Designing a minibinder against ribosomal protein uS15

The starting design is a 73-residue minibinder that rests its second and third helices against a mostly helical face of bacterial small ribosomal subunit protein uS15. All structures and binding outcomes here are predicted by computation, and none has been measured.

Target sequence: MSQIDKKAVREKFQRHASDTGSSEVQIALLSKRIELLTDHLKTHKKDHSSRYGLIKMVSARRRLLDYLKKNDEERYKQVIGALLIRR

Starting design: SNKEELEQVVKDLKDLLAKMKASESKHLRKQGRMLAKLLSEIMGREGESPKDKLMEVSEAYNIAKMNYEESQQ

Backbone model:
């Protein structure tokens, strides 16, 4: 079931960019993983390594958003707006 | 307003991070430093609305709060 998320996200973004590893795809994948790990930690309270991992993923997503803003501000605005709408 | 809410959450987060950095727990001190860097990156970003920043800082605050409360056992 988790494998489906990677393939579906890649296919959605290929139509907008020729690059399957684009920042938009990576941001979407990180956002999904942050959600899942946050839920995991509600029931696995002593998992210290996952707590570090959660902070690292949030930081990586922020850095990808910064990179996207520098390279394509219009696309950045679309991505950050989509994250707000889903929240 | 979103700007007023952002300023309040930033203050709350900074206070919580100070407690984490002062903790006897090696894990909390490291987590606090990682989240402080994240906060600095969010707040230093130009051209981002207070609403967007509030969302990101609130997420960081919730992570810090969750991790700090777990350590108080």
């Amino acid at each position: 079931m988790s494998q489906i998320d990677k393939k579906a996200v890649r296919e959605k973004f290929q139509r907008h960019a020729s690059d399957t590893g684009s920042s938009e795809v990576q941001i979407a994948l990180l956002s999904k993983r942050i959600e899942l790990l946050t839920d995991h930690l509600k029931t696995h309270k002593k998992d210290h390594s996952s707590r570090y991992g959660l902070i690292k993923m949030v930081s990586a997503r922020r850095r990808l958003l910064d990179y996207l803003k520098k390279n394509d501000e219009e696309r950045y605005k679309q991505v950050i707006g989509a994250l707000l709408i889903r929240r | 307003s979103n700007k007023e809410e952002l300023e309040q959450v930033v203050k709350d987060l900074k206070d919580l991070l100070a407690k984490m950095k002062a903790s006897e727990s090696k894990h909390l001190r490291k987590q606090g430093r990682m989240l402080a860097k994240l906060l600095s990156e969010i707040m230093g970003r130009e051209g981002e609305s207070p609403k967007d920043k509030l969302m990101e800082v609130s997420e960081a605050y919730n992570i810090a709060k969750m991790n700090y409360e777990e350590s108080q056992q």

On the binder's helix 2, Q31, M34 and L35 gather around target I55, with target Y52 alongside. The following loop reaches target D66 and K69. Helix 3 runs from target I80 and L84, past R61 and L54, to K45 and R51. Edits always refer to binder residues, and each mutant is compared with the working design, the best one so far.

1. What does I63M do in the middle of helix 3? Result: It is predicted to weaken binding. I63 rests against target L54, whereas methionine meets target I55 and V58 instead, and binder M66 loses target L41. The branched isoleucine may seat the helix better than a longer, flexible chain, and it stays.

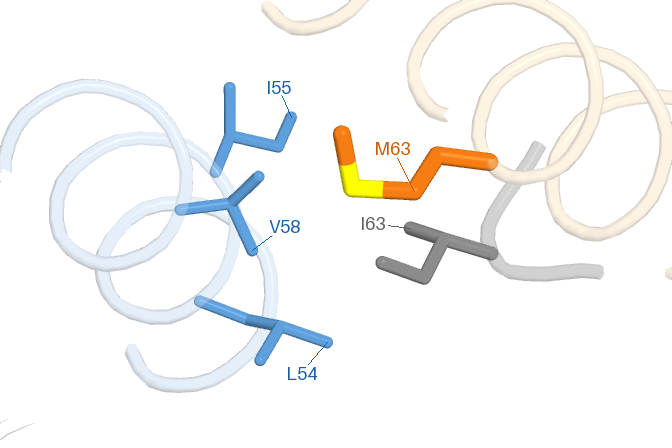
I63M with target L54, I55 and V58, showing the old side chain in gray, the new one in orange and target residues in blue. The close-ups each come from a single predicted structure, whose polar contacts are dashed; the text goes by what most predictions agree on, which may be fewer bonds.

2. How does E70A fare near the end of that helix? Result: Computed binding goes up. Glutamate lies against target K45 and R51 without forming a salt bridge to either, and alanine keeps only the K45 contact. Perhaps the carboxylate was giving up water for little return. E70A joins the working design.

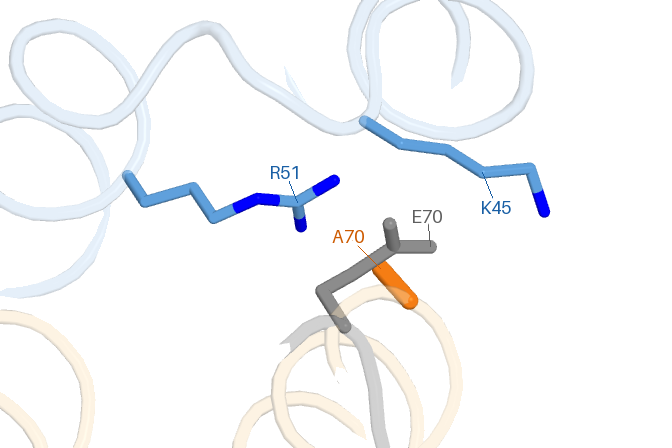
E70A beside target K45 and R51.

3. What follows from I63K? Result: Computed binding drops sharply. The mutant cannot be placed reliably on the target, so its contacts are unknown. A likely cause is the cost of burying a charge where isoleucine met the nonpolar target L54. I63 is retained.

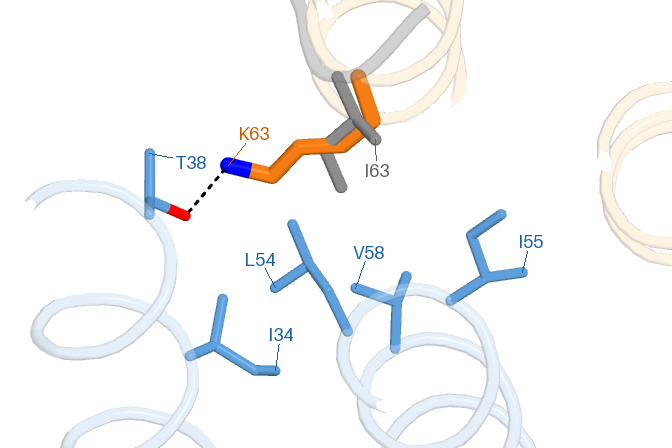
I63K among target I34, T38, L54, I55 and V58.

4. What is the effect of L35Y on helix 2? Result: It is predicted to destabilize the complex greatly. Both side chains touch target I55, but binder M66 loses target L41 while binder Q73 gains a hydrogen bond to target K45. The bulky ring may shift the binder, though these contacts hardly explain so large an effect. L35 stays.

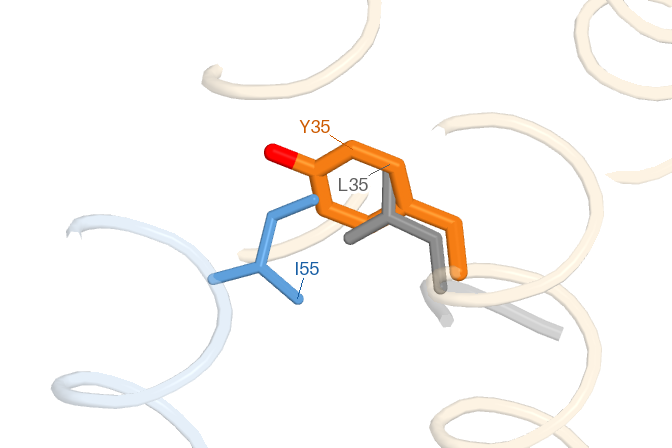
L35Y next to target I55.

5. What happens with K30N/G47S? Result: Computed binding is about the same. Asparagine stays against target Y52 and adds a hydrogen bond to it, while serine in the loop gives up glycine's backbone hydrogen bond to target K69. The changes may cancel, or both may be minor. Neither is kept.

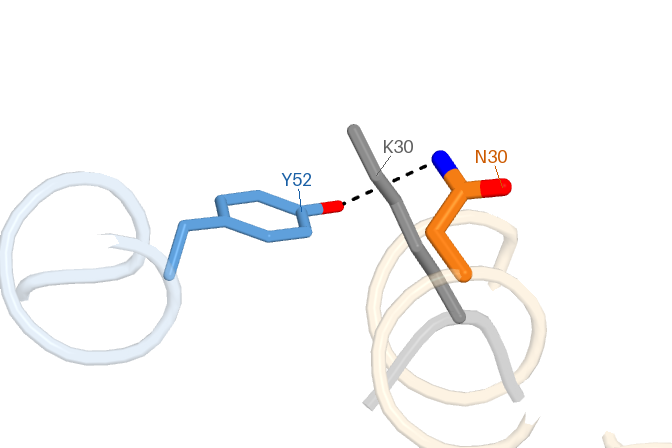
K30N beside target Y52.

6. How does the complex respond to E56Q/N67F? Result: The pair is predicted to stabilize it. Asparagine touched only target R51, whereas phenylalanine covers R51, L54 and I55 and hydrogen bonds to R51 through its backbone. Glutamine gives up the salt bridge to target R62 and only grazes the surface. Binder Q31 also gains hydrogen bonds to target H48 and R51, and binder S71 to R51. Better nonpolar burial is a plausible cause, but the two edits cannot be separated. Both are carried forward.

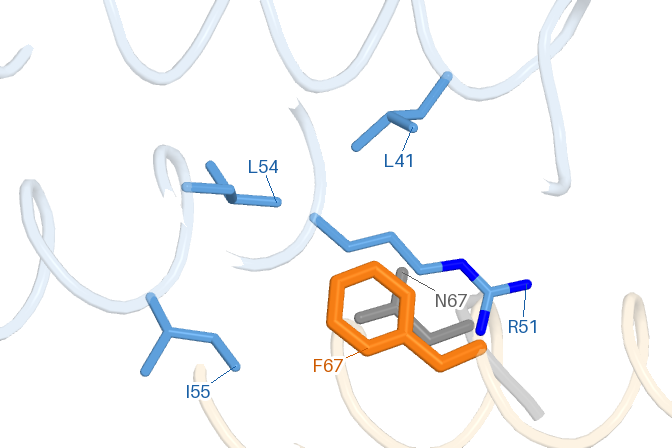
N67F with target L41, R51, L54 and I55.

7. What does D52V do at the start of helix 3? Result: It is predicted to strengthen binding. Valine loses aspartate's hydrogen bond to target Y76 but stays against I80, while binder K51 now reaches target L84 and binder M55 reaches target L83. This hydrophobic patch probably suits a nonpolar neighbour better than a charged one. The working design takes on D52V.

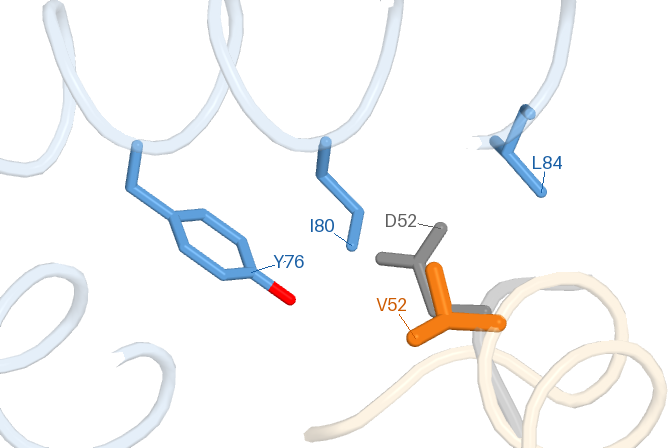
D52V near target Y76, I80 and L84.

8. Does K30R make a difference? Result: Predicted binding holds about level. Arginine lies against target Y52 as lysine did, consistent with one long, positive side chain standing in for another. K30 remains.

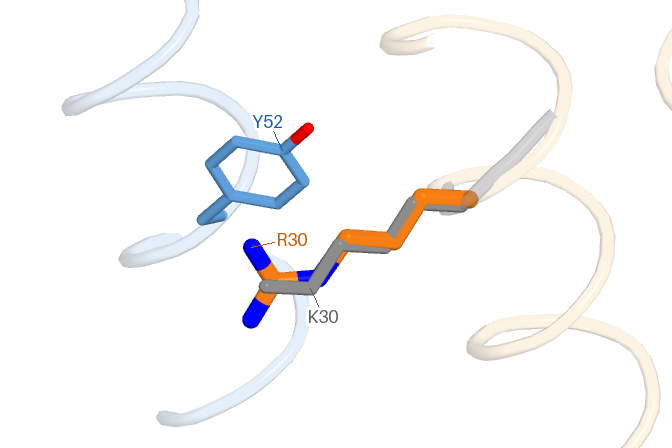
K30R next to target Y52.

9. What comes of H27E/R45S? Result: The complex is predicted to be about as stable. Glutamate keeps contact with target H48 but loses histidine's hydrogen bond to Y52, and serine loses the salt bridge to target D66. A backbone hydrogen bond from binder E46 to target K69, and less repulsion near that lysine, may compensate. The pair is set aside.

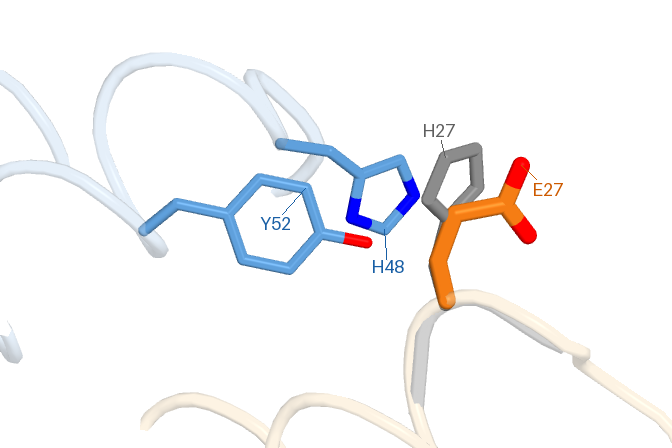
H27E with target H48 and Y52.

10. How does M55A/F67I fare? Result: Computed binding goes down. Alanine keeps target L84 but loses I80 and L83, and isoleucine keeps target R51 but loses L54 and I55. Binder Q31 also loses its hydrogen bonds to target H48 and R51, although binder Q56 gains one to target R62. Thinner hydrophobic coverage probably accounts for the decline, but either edit could be responsible. M55 and F67 stay.

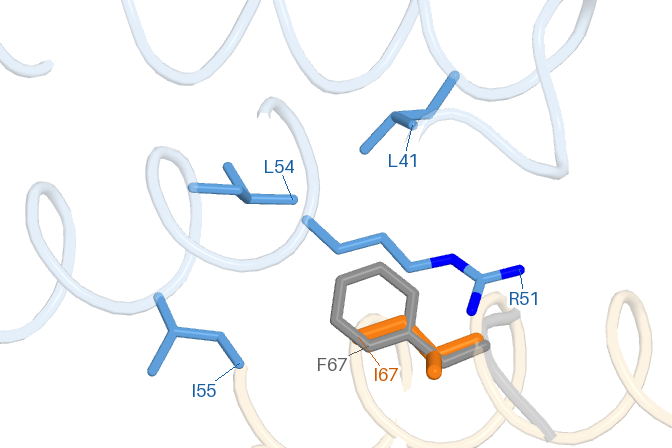
F67I among target L41, R51, L54 and I55.

11. What does E48G do in the loop? Result: Computed binding hardly moves. The hydrogen bond to target Y76 disappears and glycine makes no lasting contact, which suggests that this bond contributes little. E48 is retained.

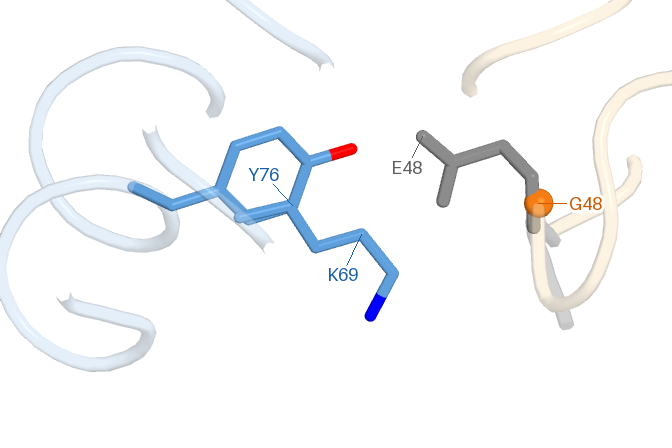
E48G near target K69 and Y76.

12. What about H27E alone? Result: It is predicted to leave binding much as it was. Contact with target H48 again survives, while the packing and hydrogen bond with Y52 go. Those interactions appear dispensable even without a second edit. The working design keeps H27.

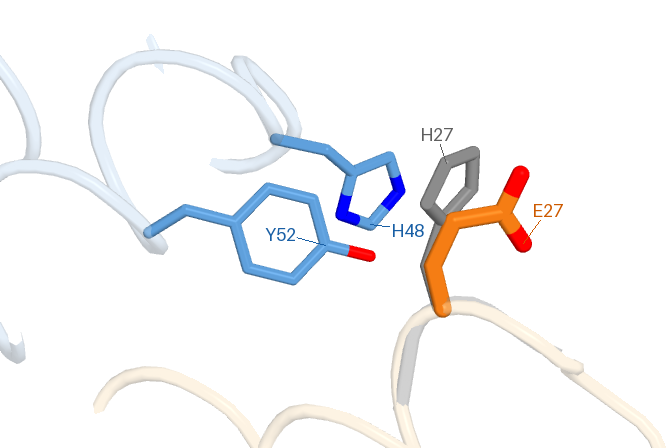
H27E beside target H48 and Y52.

13. How does E41L affect the complex? Result: Its predicted stability is about the same. Leucine still lies against target R62 but cannot form glutamate's salt bridge. New contacts may offset that loss: binder L38 meets target V58, binder E48 rests on target Y76, and binder Q56 hydrogen bonds to target R62. E41 stays.

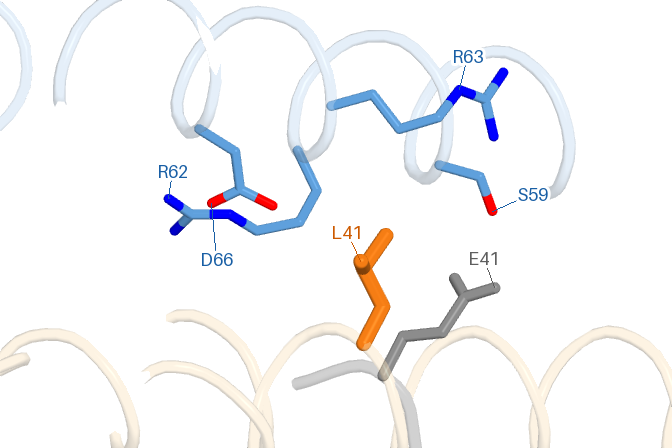
E41L with target S59, R62, R63 and D66.

14. What follows from M34Q? Result: Computed binding is essentially unchanged. Glutamine, polar but similar in length, still touches target Y52 and I55 and loses only K56. Reach may matter more here than a fully nonpolar side chain. The edit is not adopted.

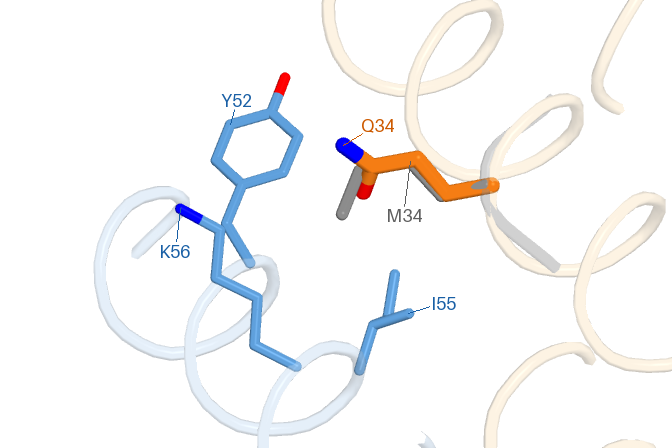
M34Q beside target Y52, I55 and K56.

15. Does K51L alter the outcome? Result: No clear change in binding is predicted. Both residues touch target L84, so the hydrocarbon stem of lysine may already supply what leucine offers. K51 remains.

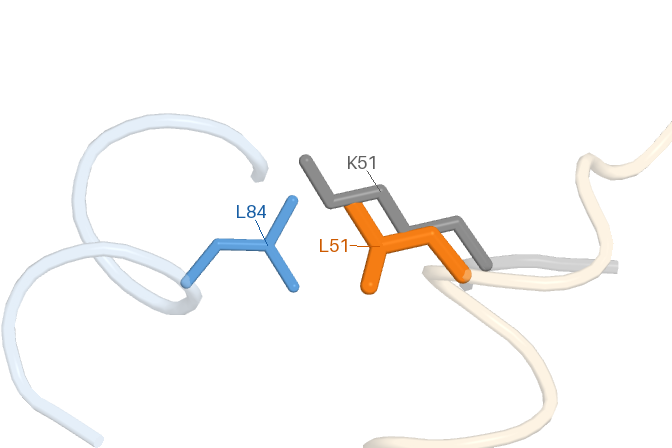
K51L next to target L84.

16. What happens with A70W? Result: Computed binding stays about level. Tryptophan adds target L41 and K42 to alanine's contact with K45, and binder F67 replaces binder M66 against target L41. With small and large residues faring alike, the earlier gain here more likely came from removing charge than from making room. A70 is kept.

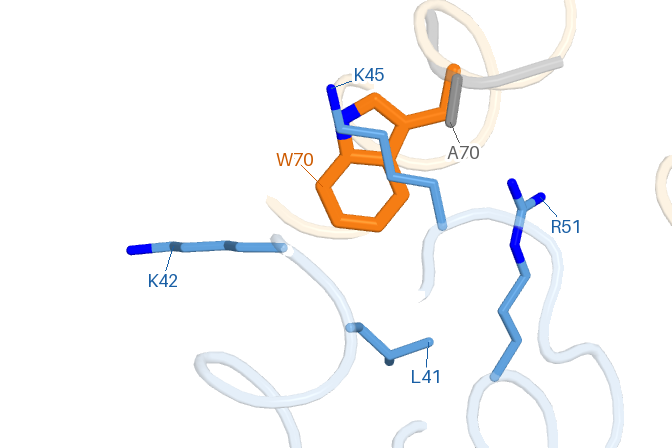
A70W among target L41, K42, K45 and R51.

17. What is the effect of E59R? Result: It is predicted to weaken binding severely, and no dependable bound arrangement emerges. Glutamate rested on target V58 and formed a salt bridge with R61. Arginine would remove that pairing and probably bring two positive charges together. E59 stays.

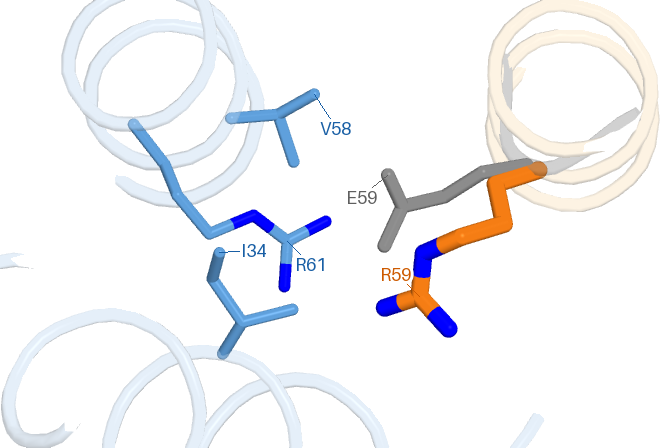
E59R laid onto the earlier design's pose, with target I34, V58 and R61.

18. How does R45G fare? Result: Predicted binding changes little. Glycine has no persistent contact with the target, so both the salt bridge to target D66 and the like-charge encounter with target K69 disappear, possibly in balance. Binder E48 now touches target K69 but also nears the negative target D66. R45 is retained.

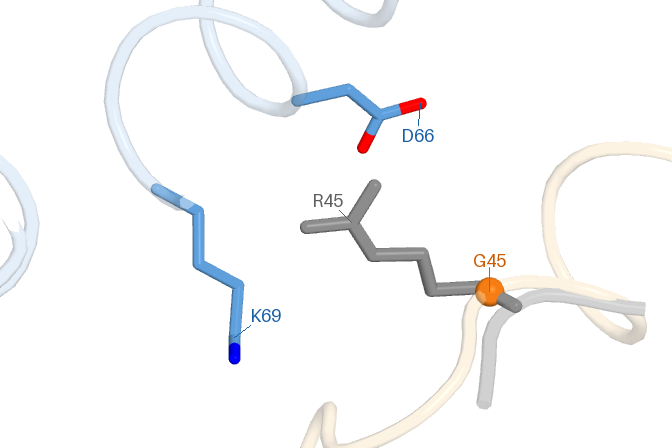
R45G near target D66 and K69.

The best design overall is mutant 7, which carries D52V/E56Q/N67F/E70A and is predicted to bind far more strongly than the start.

Final design: SNKEELEQVVKDLKDLLAKMKASESKHLRKQGRMLAKLLSEIMGREGESPKVKLMQVSEAYNIAKMFYEASQQ

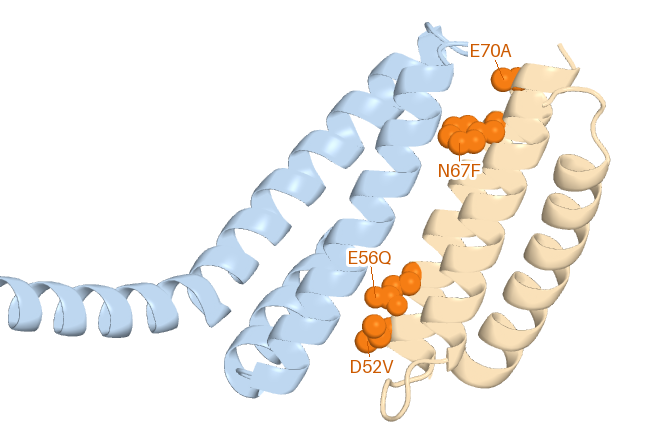
The final complex, with the target in pale blue, the binder in pale orange and side chains that differ from the start as orange spheres.

The predictions favor a binder whose helix 3 presents a nonpolar stripe with one well-placed acid. In the middle, I63 meets target L54 and E59 pairs with target R61. At one end, V52 and M55 cover the patch formed by target I80, L83 and L84. At the other, F67 spans target R51, L54 and I55, and position 70 does better uncharged, whether small or large. The support for M55, Q56 and F67 comes only from paired edits. On helix 2, leucine is preferred to tyrosine at position 35 against target I55, while Q31 supplies hydrogen bonds whose importance is untested.

The changes to avoid are a positive charge at binder position 59 or 63, methionine at 63, tyrosine at 35, acids at 52 or 70, and shrinking 55 and 67 together. Binder positions 27, 30, 34, 41, 45, 47, 48 and 51 accept the substitutions tried with little change in predicted binding, even where a hydrogen bond or salt bridge is lost.